# A minibinder against holo-[acyl-carrier-protein] synthase

The target, holo-[acyl-carrier-protein] synthase from Bacillales: MIVGIGIDLVEMQRIKEMIEKQPKFLDRILTENEMTVFHSLSKKRQVEFLAGRFAAKEACSKAFGTGIGKEISFQDIEILNDEKGKPILKVDFPYIAHISITHTEHYAAAQVVFEEIR

The starting binder, a helical design of 69 residues: GPTEEEEAENDRNLDEVYELIDEYVERLDLSIDEKAQKKADMMFSLANLSADGVSFAELLERVKAIAAQ

Here is the predicted structure of the unmutated complex.
């Protein structure tokens, strides 16, 4: 049974400017494991990665607040790819998470759905 | 670049800034979606101010003034 859903859009330019001008703020968005992946990427891929993770974590926060009724921070959310390149969202709560992330030149978008564990 | 002490102080100031933003926004009469967007907008605004030369200590003072409302 679906218990929460969230969606978010973020402007790629805001993310690009943060990376270029004030990278210290990235520590508030990405976990240590995600930061390791981020630093392994090209400059272009870094913008896409951070924008996608930001949109996904916002979507996750919305799904928790409007559906489950709990607040969650970006550091409580970790999104890493599996061996097939699929993003897997992990939170320390007893729910099954489904996530999709996409981007255009100008925006990154993410959707998060939570289900009860049967 | 900055000394180890300056970096440690910057980290502490930024941690406090983030905590005050969370506390301030949670008090607002906004929907959950609006609170999430407000926190994000405040974070980006502060990052832009920092990029323009506003120190982390001054950022903290500005957020303290906002949170005192």
């Amino acid at each position: 049974m679906i218990v929460g859903i969230g969606i978010d859009l973020v402007e790629m330019q805001r993310i690009k400017e943060m990376i270029e001008k004030q990278p210290k703020f990235l520590d508030r968005i990405l976990t240590e494991n995600e930061m390791t992946v981020f630093h392994s990427l090209s400059k272009k891929r870094q913008v896409e990665f951070l924008a996608g993770r930001f949109a996904a974590k916002e979507a996750c926060s919305k799904a928790f607040g409007t559906g489950i009724g709990k607040e969650i921070s970006f550091q409580d959310i970790e999104i890493l790819n599996d061996e097939k390149g699929k993003p897997i969202l992990k939170v320390d709560f007893p729910y099954i998470a489904h996530i999709s992330i996409t981007h255009t030149e100008h925006y990154a978008a993410a959707q998060v759905v939570f289900e009860e564990i049967r | 670049g900055p000394t180890e002490e300056e970096e440690a102080e910057n980290d502490r100031n930024l941690d406090e800034v983030y905590e005050l933003i969370d506390e301030y926004v949670e008090r607002l009469d906004l929907s959950i979606d609006e609170k999430a967007q407000k926190k994000a907008d405040m974070m980006f605004s502060l990052a832009n101010l920092s990029a323009d030369g506003v120190s982390f200590a001054e950022l903290l003072e500005r957020v303290k003034a906002i949170a005192a409302q």

The site lay mostly on the target's helices. It combined nonpolar side chains, including Ile15, Met18, Phe25 and Phe54, with the basic residues Arg14, Lys21, Lys24, Arg28 and Lys62. The binder's first helix ran past target Lys24 and Arg28, its second stretched from target Lys62 to Lys21, and its third approached target Phe25. All structures and binding outcomes here were computed, with no experimental measurements behind them.

## The nonpolar patch and its Lys21 edge

Trial 1 applied D15P/I32K/F44L to the starting design, the initial running best. Binder Asp15 had formed a salt bridge with target Arg28, Ile32 had rested on target Gly65 and Thr66, and Phe44 had covered target Val10, Arg14, Ile15, Met18 and Phe54. The binder bearing these substitutions underperformed the running best in the prediction and was set aside. It could not be placed reliably, so no contacts explained the result, although proline tends to disrupt helices and cannot form a salt bridge.

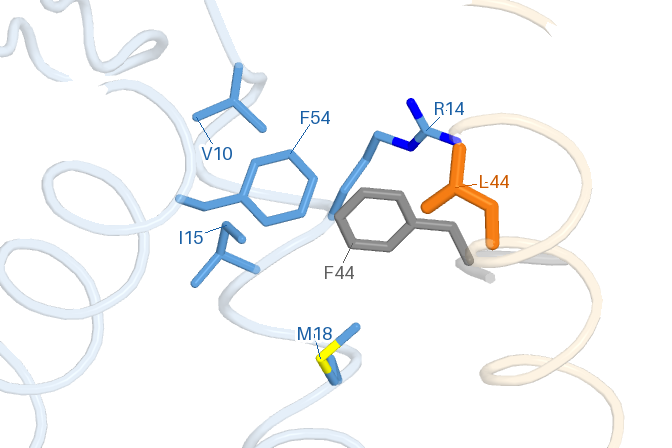
F44L laid onto the earlier pose near target Val10, Ile15, Met18 and Phe54, with the old side chain gray, the new one orange and target residues blue. These views use one predicted model apiece and draw its polar contacts as dashes; a bond that most other predictions lack is treated as absent in the text.

Trial 2 made A51G in the second helix, where alanine had leaned on target Lys21. This variant was predicted to be a far stronger binder and became the running best. Gly51 only grazed target Lys21 and Gln22, but binder Asp11 gained a salt bridge and a backbone hydrogen bond with target Arg28, and binder Asp33 paired with target Lys62. A close approach of like charges, binder Glu26 and target Glu71, also disappeared. Removing a methyl group may have let the whole binder settle differently.

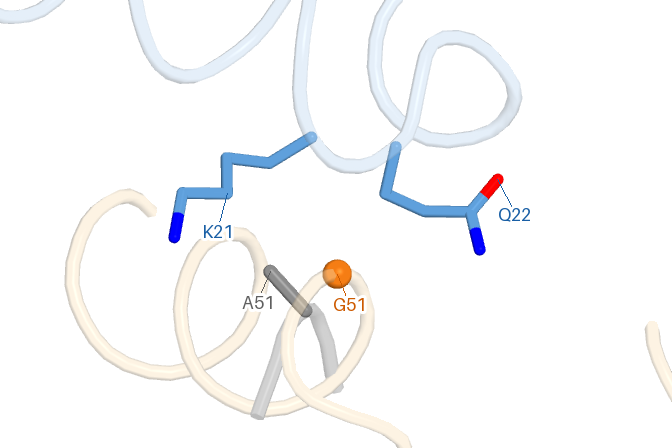
A51G beside target Lys21 and Gln22.

Trial 3 combined N10W/D15E/F44Q. Binder Asn10 had touched target Lys24, Asp15 had paired with target Arg28, and Phe44 had occupied the nonpolar patch. The variant's predicted binding fell far below that of the running best, and no dependable pose emerged. Placing a polar amide against nonpolar side chains was a plausible cost, though its effect was not isolated.

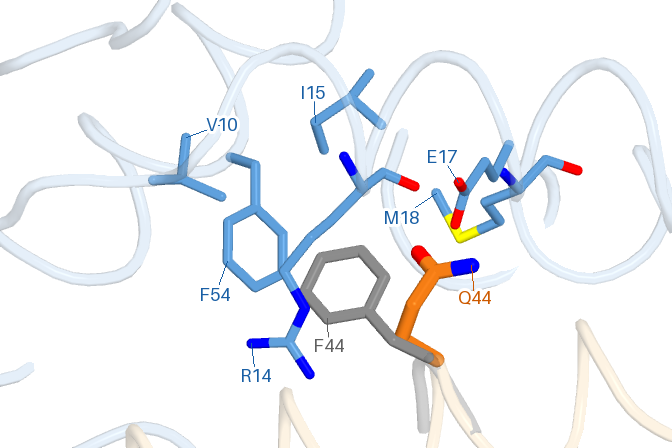
F44Q overlaid on the earlier pose, with target Val10, Ile15, Met18 and Phe54.

Trial 4 tested S50G, at a binder serine that had hydrogen-bonded to target Gln22. With S50G, computed binding came out weaker than for the running best. Gly50 scarcely reached target Lys21 and Gln22, and the links from binder Asp11 to target Arg28 vanished, as did the salt bridge from binder Asp33 to target Lys62. In this background, the serine probably helped hold the binder in position.

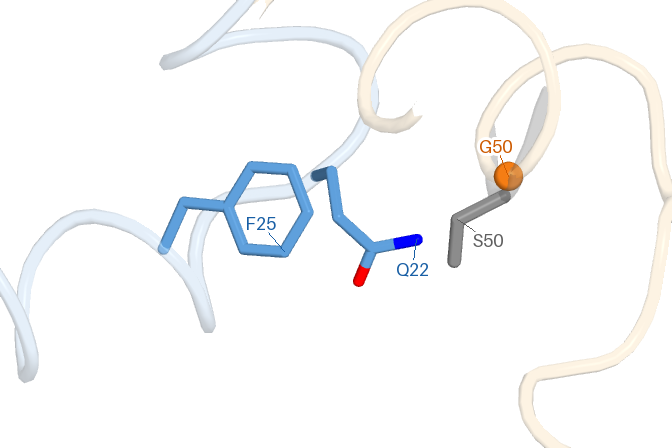
S50G near target Gln22 and Phe25.

Trial 5 introduced L14E/A47K. Binder Leu14 had lain against target Lys24, Phe25 and Arg28, and Ala47 against target Met18 and Phe25. The pair was expected to weaken the complex greatly. The pose was uncertain, but both substitutions brought charge to positions facing an aromatic ring, where shedding water would probably be costly.

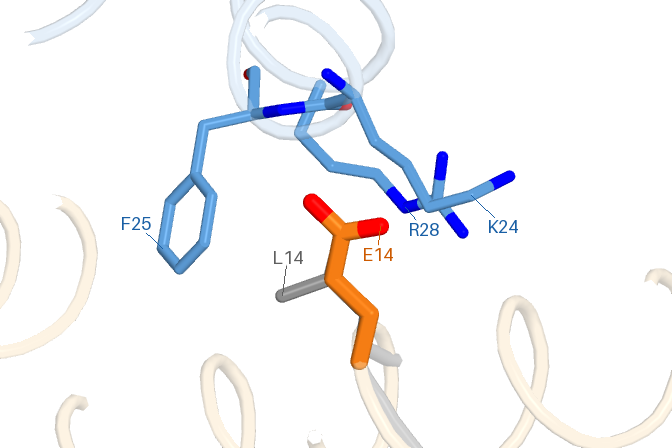
L14E superimposed on the earlier pose, with target Lys24, Phe25 and Arg28.

Trial 6 made F44H alone, replacing the binder ring that had spanned target Val10, Arg14, Ile15, Met18 and Phe54. The prediction marked it as strongly affinity-reducing, and it yielded no trustworthy placement. Histidine is aromatic but smaller and more polar than phenylalanine, which suggested that the patch needed a broad hydrophobic surface as well as a flat shape.

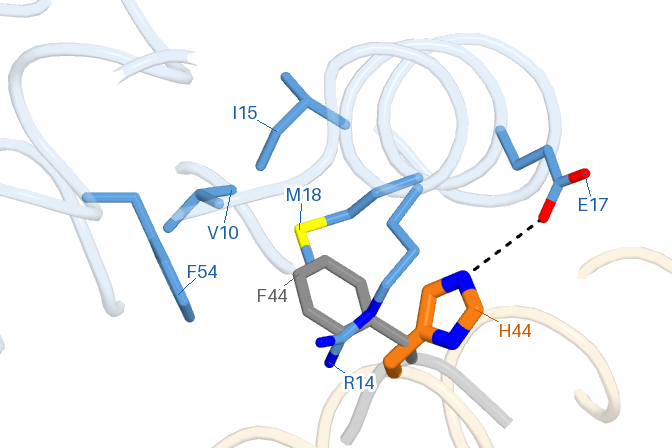
F44H among target Val10, Arg14, Ile15, Met18 and Phe54.

## Around target Phe25, Arg28 and Lys62

Trial 7 paired Y18F/M43I. Binder Tyr18 had contacted target Arg28, and Met43 had reached target Phe25, Ile29 and Phe54. The binder bearing both was predicted to outperform the running best and took its place, retaining A51G. Phe18 now met target Phe25 as well as Arg28, while Ile43 sat against target Phe25 and Phe74. Binder Lys39 also reached target Phe74. Snugger nonpolar packing may have outweighed the loss of binder Asp33's salt bridge, but neither substitution could be credited alone.

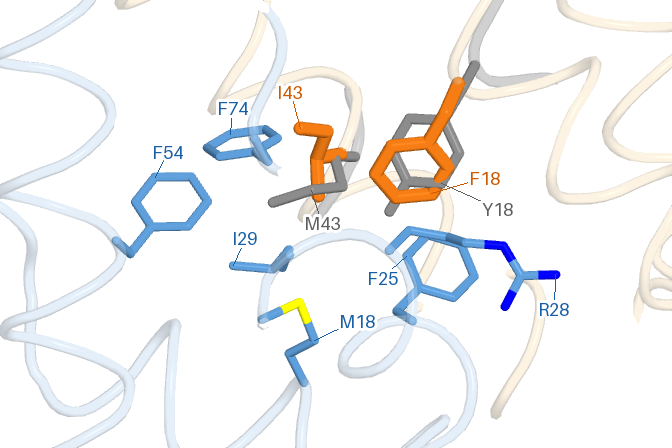
M43I and Y18F with target Phe25, Arg28, Ile29, Phe54 and Phe74.

Trial 8 tried D11P/D33S/K39G. Binder Asp11 had bridged target Lys24 and Arg28, Asp33 had touched target Lys62, and Lys39 had lain on target Phe74. The variant was modelled as a far weaker binder, with no reliable pose. Each substitution removed a contacting charged side chain, and proline and glycine could also have destabilized their helices.

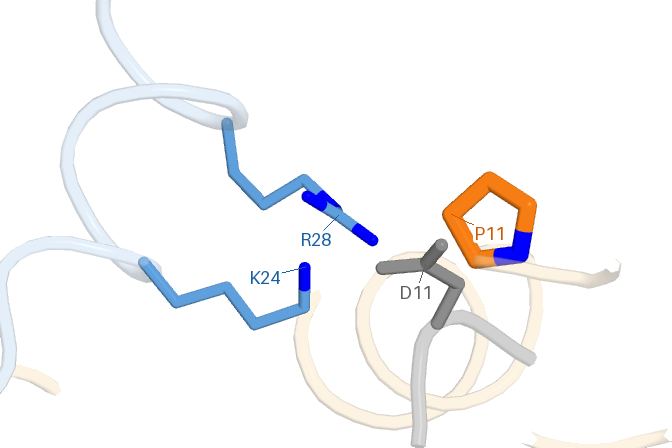
D11P laid onto the earlier pose beside target Lys24 and Arg28.

Trial 9 made A36Q/G51W, where binder Ala36 had touched target Lys62 and Gly51 had brushed target Lys21. The variant's computed binding fell short of the running best. Gln36 reached target Ser61 and Lys62, and Trp51 lay against target Lys21. That lysine gained a hydrogen bond from binder Asn48 but lost its salt bridge to binder Asp52, while binder Leu59 left target Phe25. Bulk at position 51 may have shifted the binder, consistent with glycine's earlier advantage over alanine.

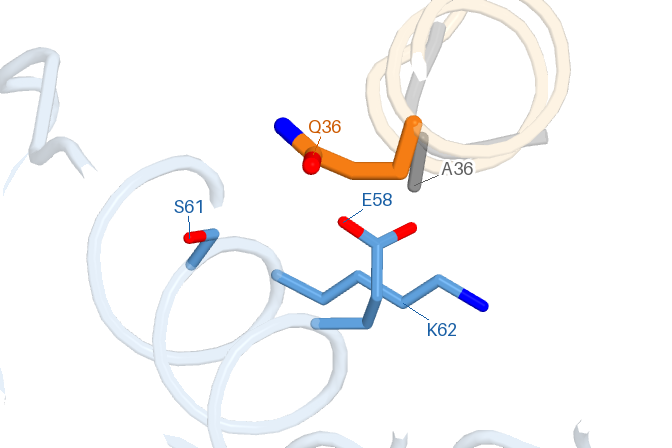
A36Q near target Glu58, Ser61 and Lys62.

Trial 10 combined I32D/S50A/D52A. Binder Ile32 had rested on target Lys62 and Gly65, Ser50 had hydrogen-bonded to target Gln22, and Asp52 had paired with target Lys21. With these changes, predicted binding came out far weaker. Asp32 formed hydrogen bonds with target Thr66, but Ala50 kept only packing against target Gln22, and Ala52 had no consistent partner. The new polar bonds apparently did not repay the interactions given up.

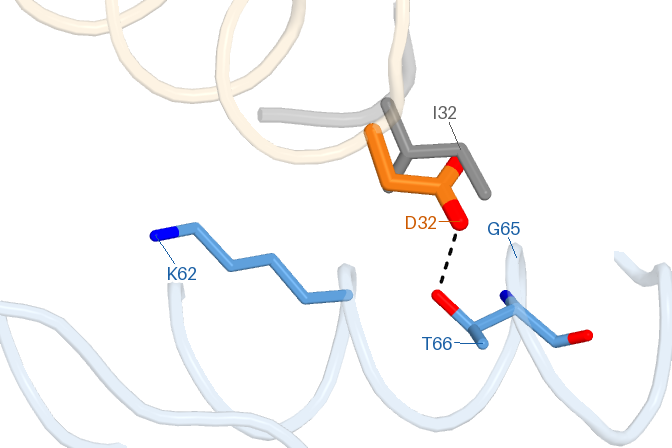
I32D beside target Lys62, Gly65 and Thr66.

## Target Met18, Phe25 and the periphery

Trial 11 introduced I43F/A47M. Binder Ile43 had contacted target Phe25 and Phe74, and Ala47 had faced target Met18 and Phe25. The pair was expected to weaken the complex substantially. Both residues reached further: Phe43 to target Met18, Phe25, Arg28, Ile29 and Phe54, and Met47 to target Glu17, Met18, Gln22 and Phe25. However, binder Asp11 lost its hold on target Arg28. The added bulk may have wedged the partners apart elsewhere, despite the wider local contact.

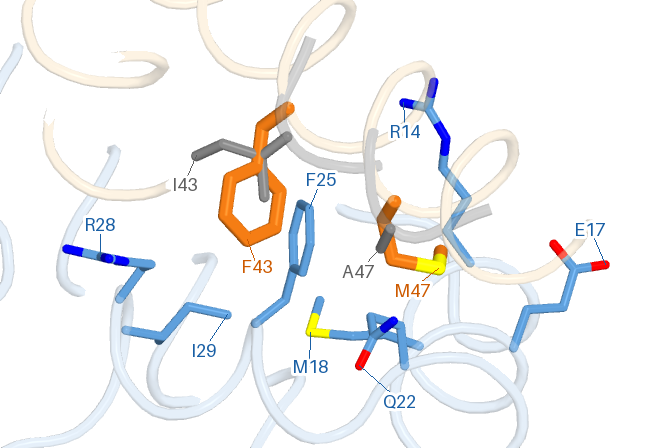
I43F and A47M with target Met18, Gln22, Phe25, Arg28 and Ile29.

Trial 12 tested F18Y/A47I, where binder Phe18 had lain on target Phe25 and Arg28, and Ala47 on target Met18 and Phe25. The computed verdict was strongly affinity-reducing. Both new residues kept those partners, yet binder Lys39 and Ile43 left target Phe74, and binder Phe44 left target Val10. As in the preceding trial, crowding at position 47 was plausible, although the restored tyrosine hydroxyl could have contributed.

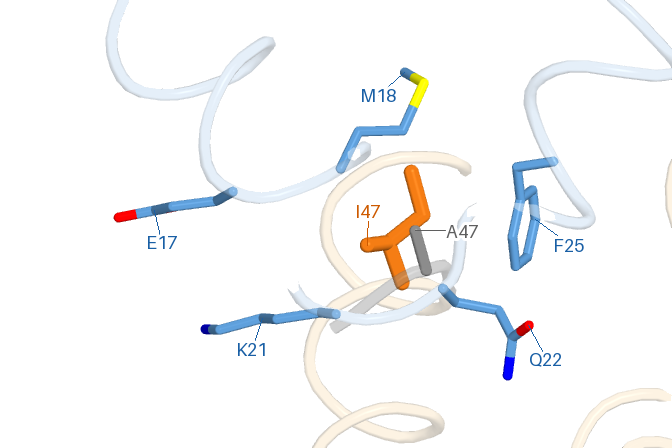
A47I among target Glu17, Met18, Lys21, Gln22 and Phe25.

Trial 13 made D22N/L59S. Binder Asp22 had sat near the like charge of target Glu71, and Leu59, in the third helix, had touched target Phe25. The binder bearing this pair was predicted to underperform the running best by a wide margin. Asn22 just brushed target Glu71, and Ser59 made no lasting contact, although binder Phe56 now met target Phe25. Losing leucine's hydrophobic packing probably cost more than relieving the repulsion gained.

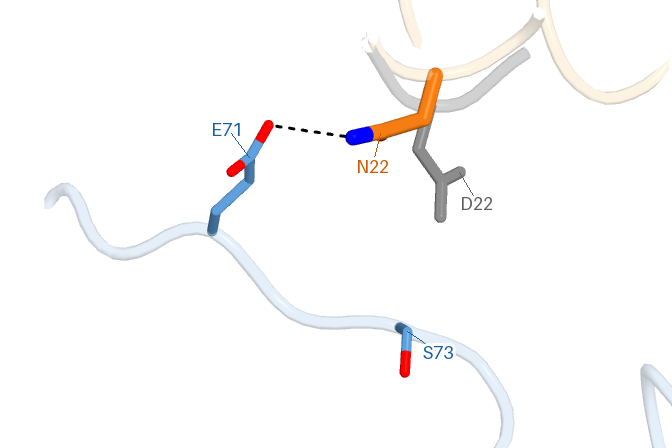
D22N near target Glu71 and Ser73.

## From target Lys24 across Phe54 to Lys62

Trial 14 combined D11S/A36I/L59F. Binder Asp11 had paired with target Lys24 and Arg28, Ala36 had met target Lys62, and Leu59 had met target Phe25. The variant was predicted to be a much weaker binder, and its placement was unresolved. Serine could not preserve the salt bridges, and the larger side chains may have fitted poorly, but these causes could not be separated.

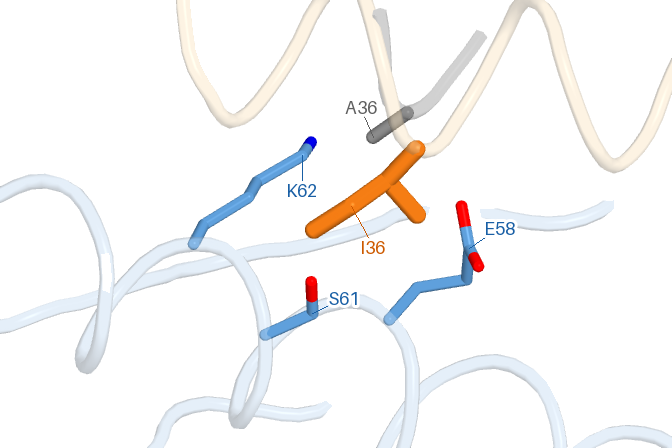
A36I overlaid on the earlier pose, with target Glu58, Ser61 and Lys62.

Trial 15 tried L14I/F44M/A47L. Binder Leu14 had touched target Lys24, Phe25 and Arg28, Phe44 had covered the patch around target Ile15 and Phe54, and Ala47 had faced target Met18 and Phe25. The variant's modelled binding lagged far behind the running best, without a credible pose. All the replacements were hydrophobic, so side-chain size and shape probably mattered too.

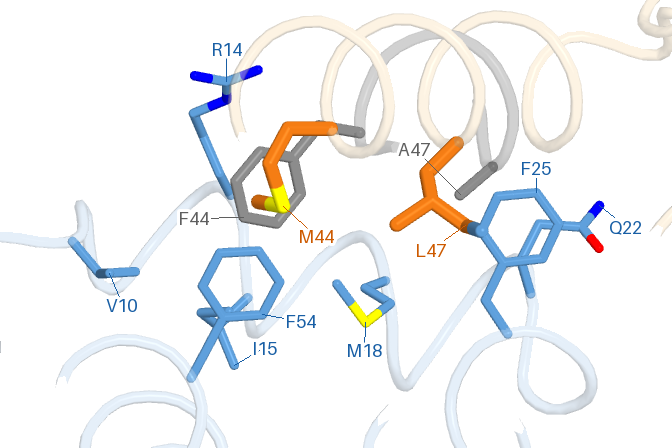
F44M and A47L with target Ile15, Met18, Phe25 and Phe54.

Trial 16 introduced A36V/A40G/S50G along the second helix. Binder Ala36 had touched target Lys62, Ala40 had rested on target Phe54, and Ser50 had hydrogen-bonded to target Gln22. Predicted binding came out stronger, and the variant became the running best. Val36 contacted target Glu58, Ser61 and Lys62, while both glycines only skimmed the surface. Binder Gln37 gained a hydrogen bond to target Asp8, and binder Ala47 reached target Gln22, although binder Asp52 lost its salt bridge. Because S50G alone had been unfavorable, its effect likely depended on context or was outweighed by the accompanying changes.

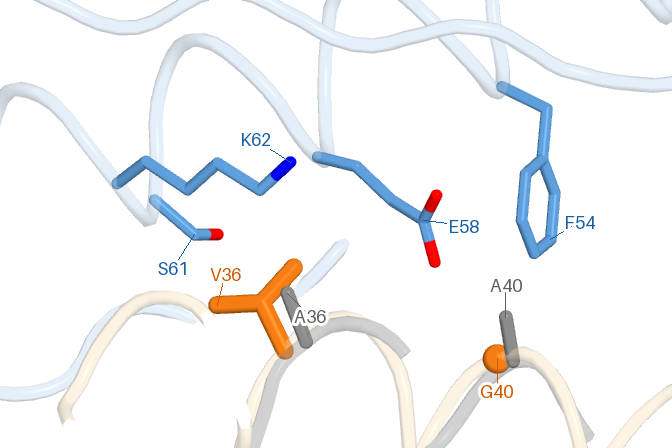
A36V and A40G beside target Phe54, Glu58, Ser61 and Lys62.

Trial 17 made L14H/Q37I/F44L. Binder Leu14 had lain against target Lys24, Phe25 and Arg28, Gln37 had engaged target Asp8 and Lys62, and Phe44 had covered target Arg14, Ile15, Met18 and Phe54. The prediction classed the set as strongly affinity-reducing and gave no dependable pose. Added polarity near target Phe25, a lost hydrogen-bonding group and thinner coverage of the patch were all possible causes.

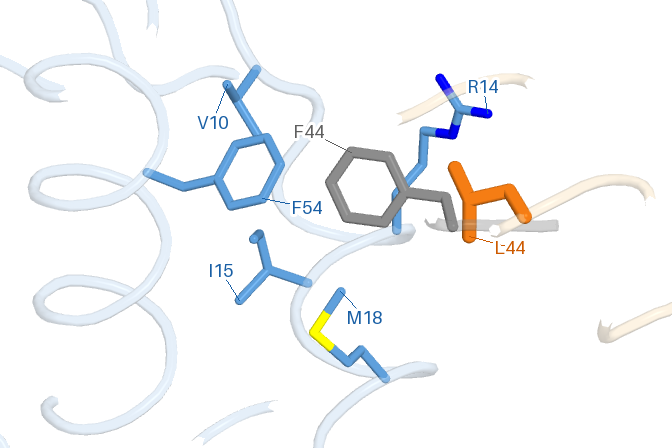
F44L laid onto the earlier pose among target Val10, Arg14, Ile15, Met18 and Phe54.

## The whole interface

The overall best came from trial 16 and carried Y18F/A36V/A40G/M43I/S50G/A51G. It was predicted to bind far better than the start, with a confidently modelled interface.

Its sequence: GPTEEEEAENDRNLDEVFELIDEYVERLDLSIDEKVQKKGDMIFSLANLGGDGVSFAELLERVKAIAAQ

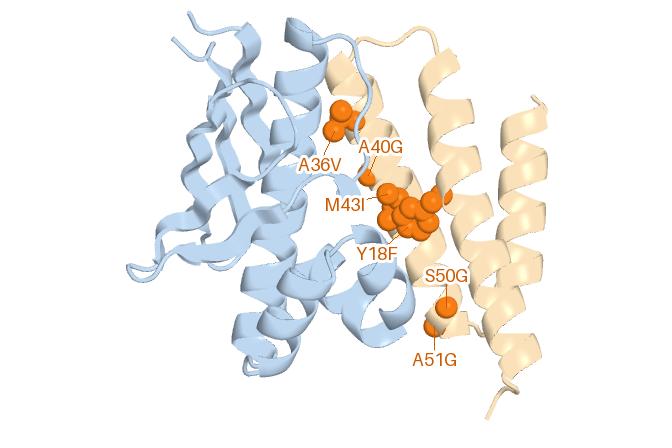
The final complex, with the target pale blue, the binder pale orange and side chains that differ from the start as orange spheres.

The predictions favored a closely fitted hydrophobic center, with binder Phe44 on target Ile15, Met18 and Phe54, and binder Leu14, Phe18, Ile43 and Leu59 around target Phe25. Acidic residues bordered it: binder Glu7, Asp11 and Asp15 faced target Lys24 or Arg28, and binder Asp41 faced target Arg14. Along the second helix, the predictions preferred a small Ala47 and Gly51, and favored Val36, Gly40 and Gly50 as a set, with Gln37 reaching target Asp8.

They disfavored every variant that replaced binder Phe44 or Leu14, enlarged Ala47, removed the charge of Asp11 or put proline in the first helix. Of these cautions, only the one for Phe44 was supported by a substitution made alone.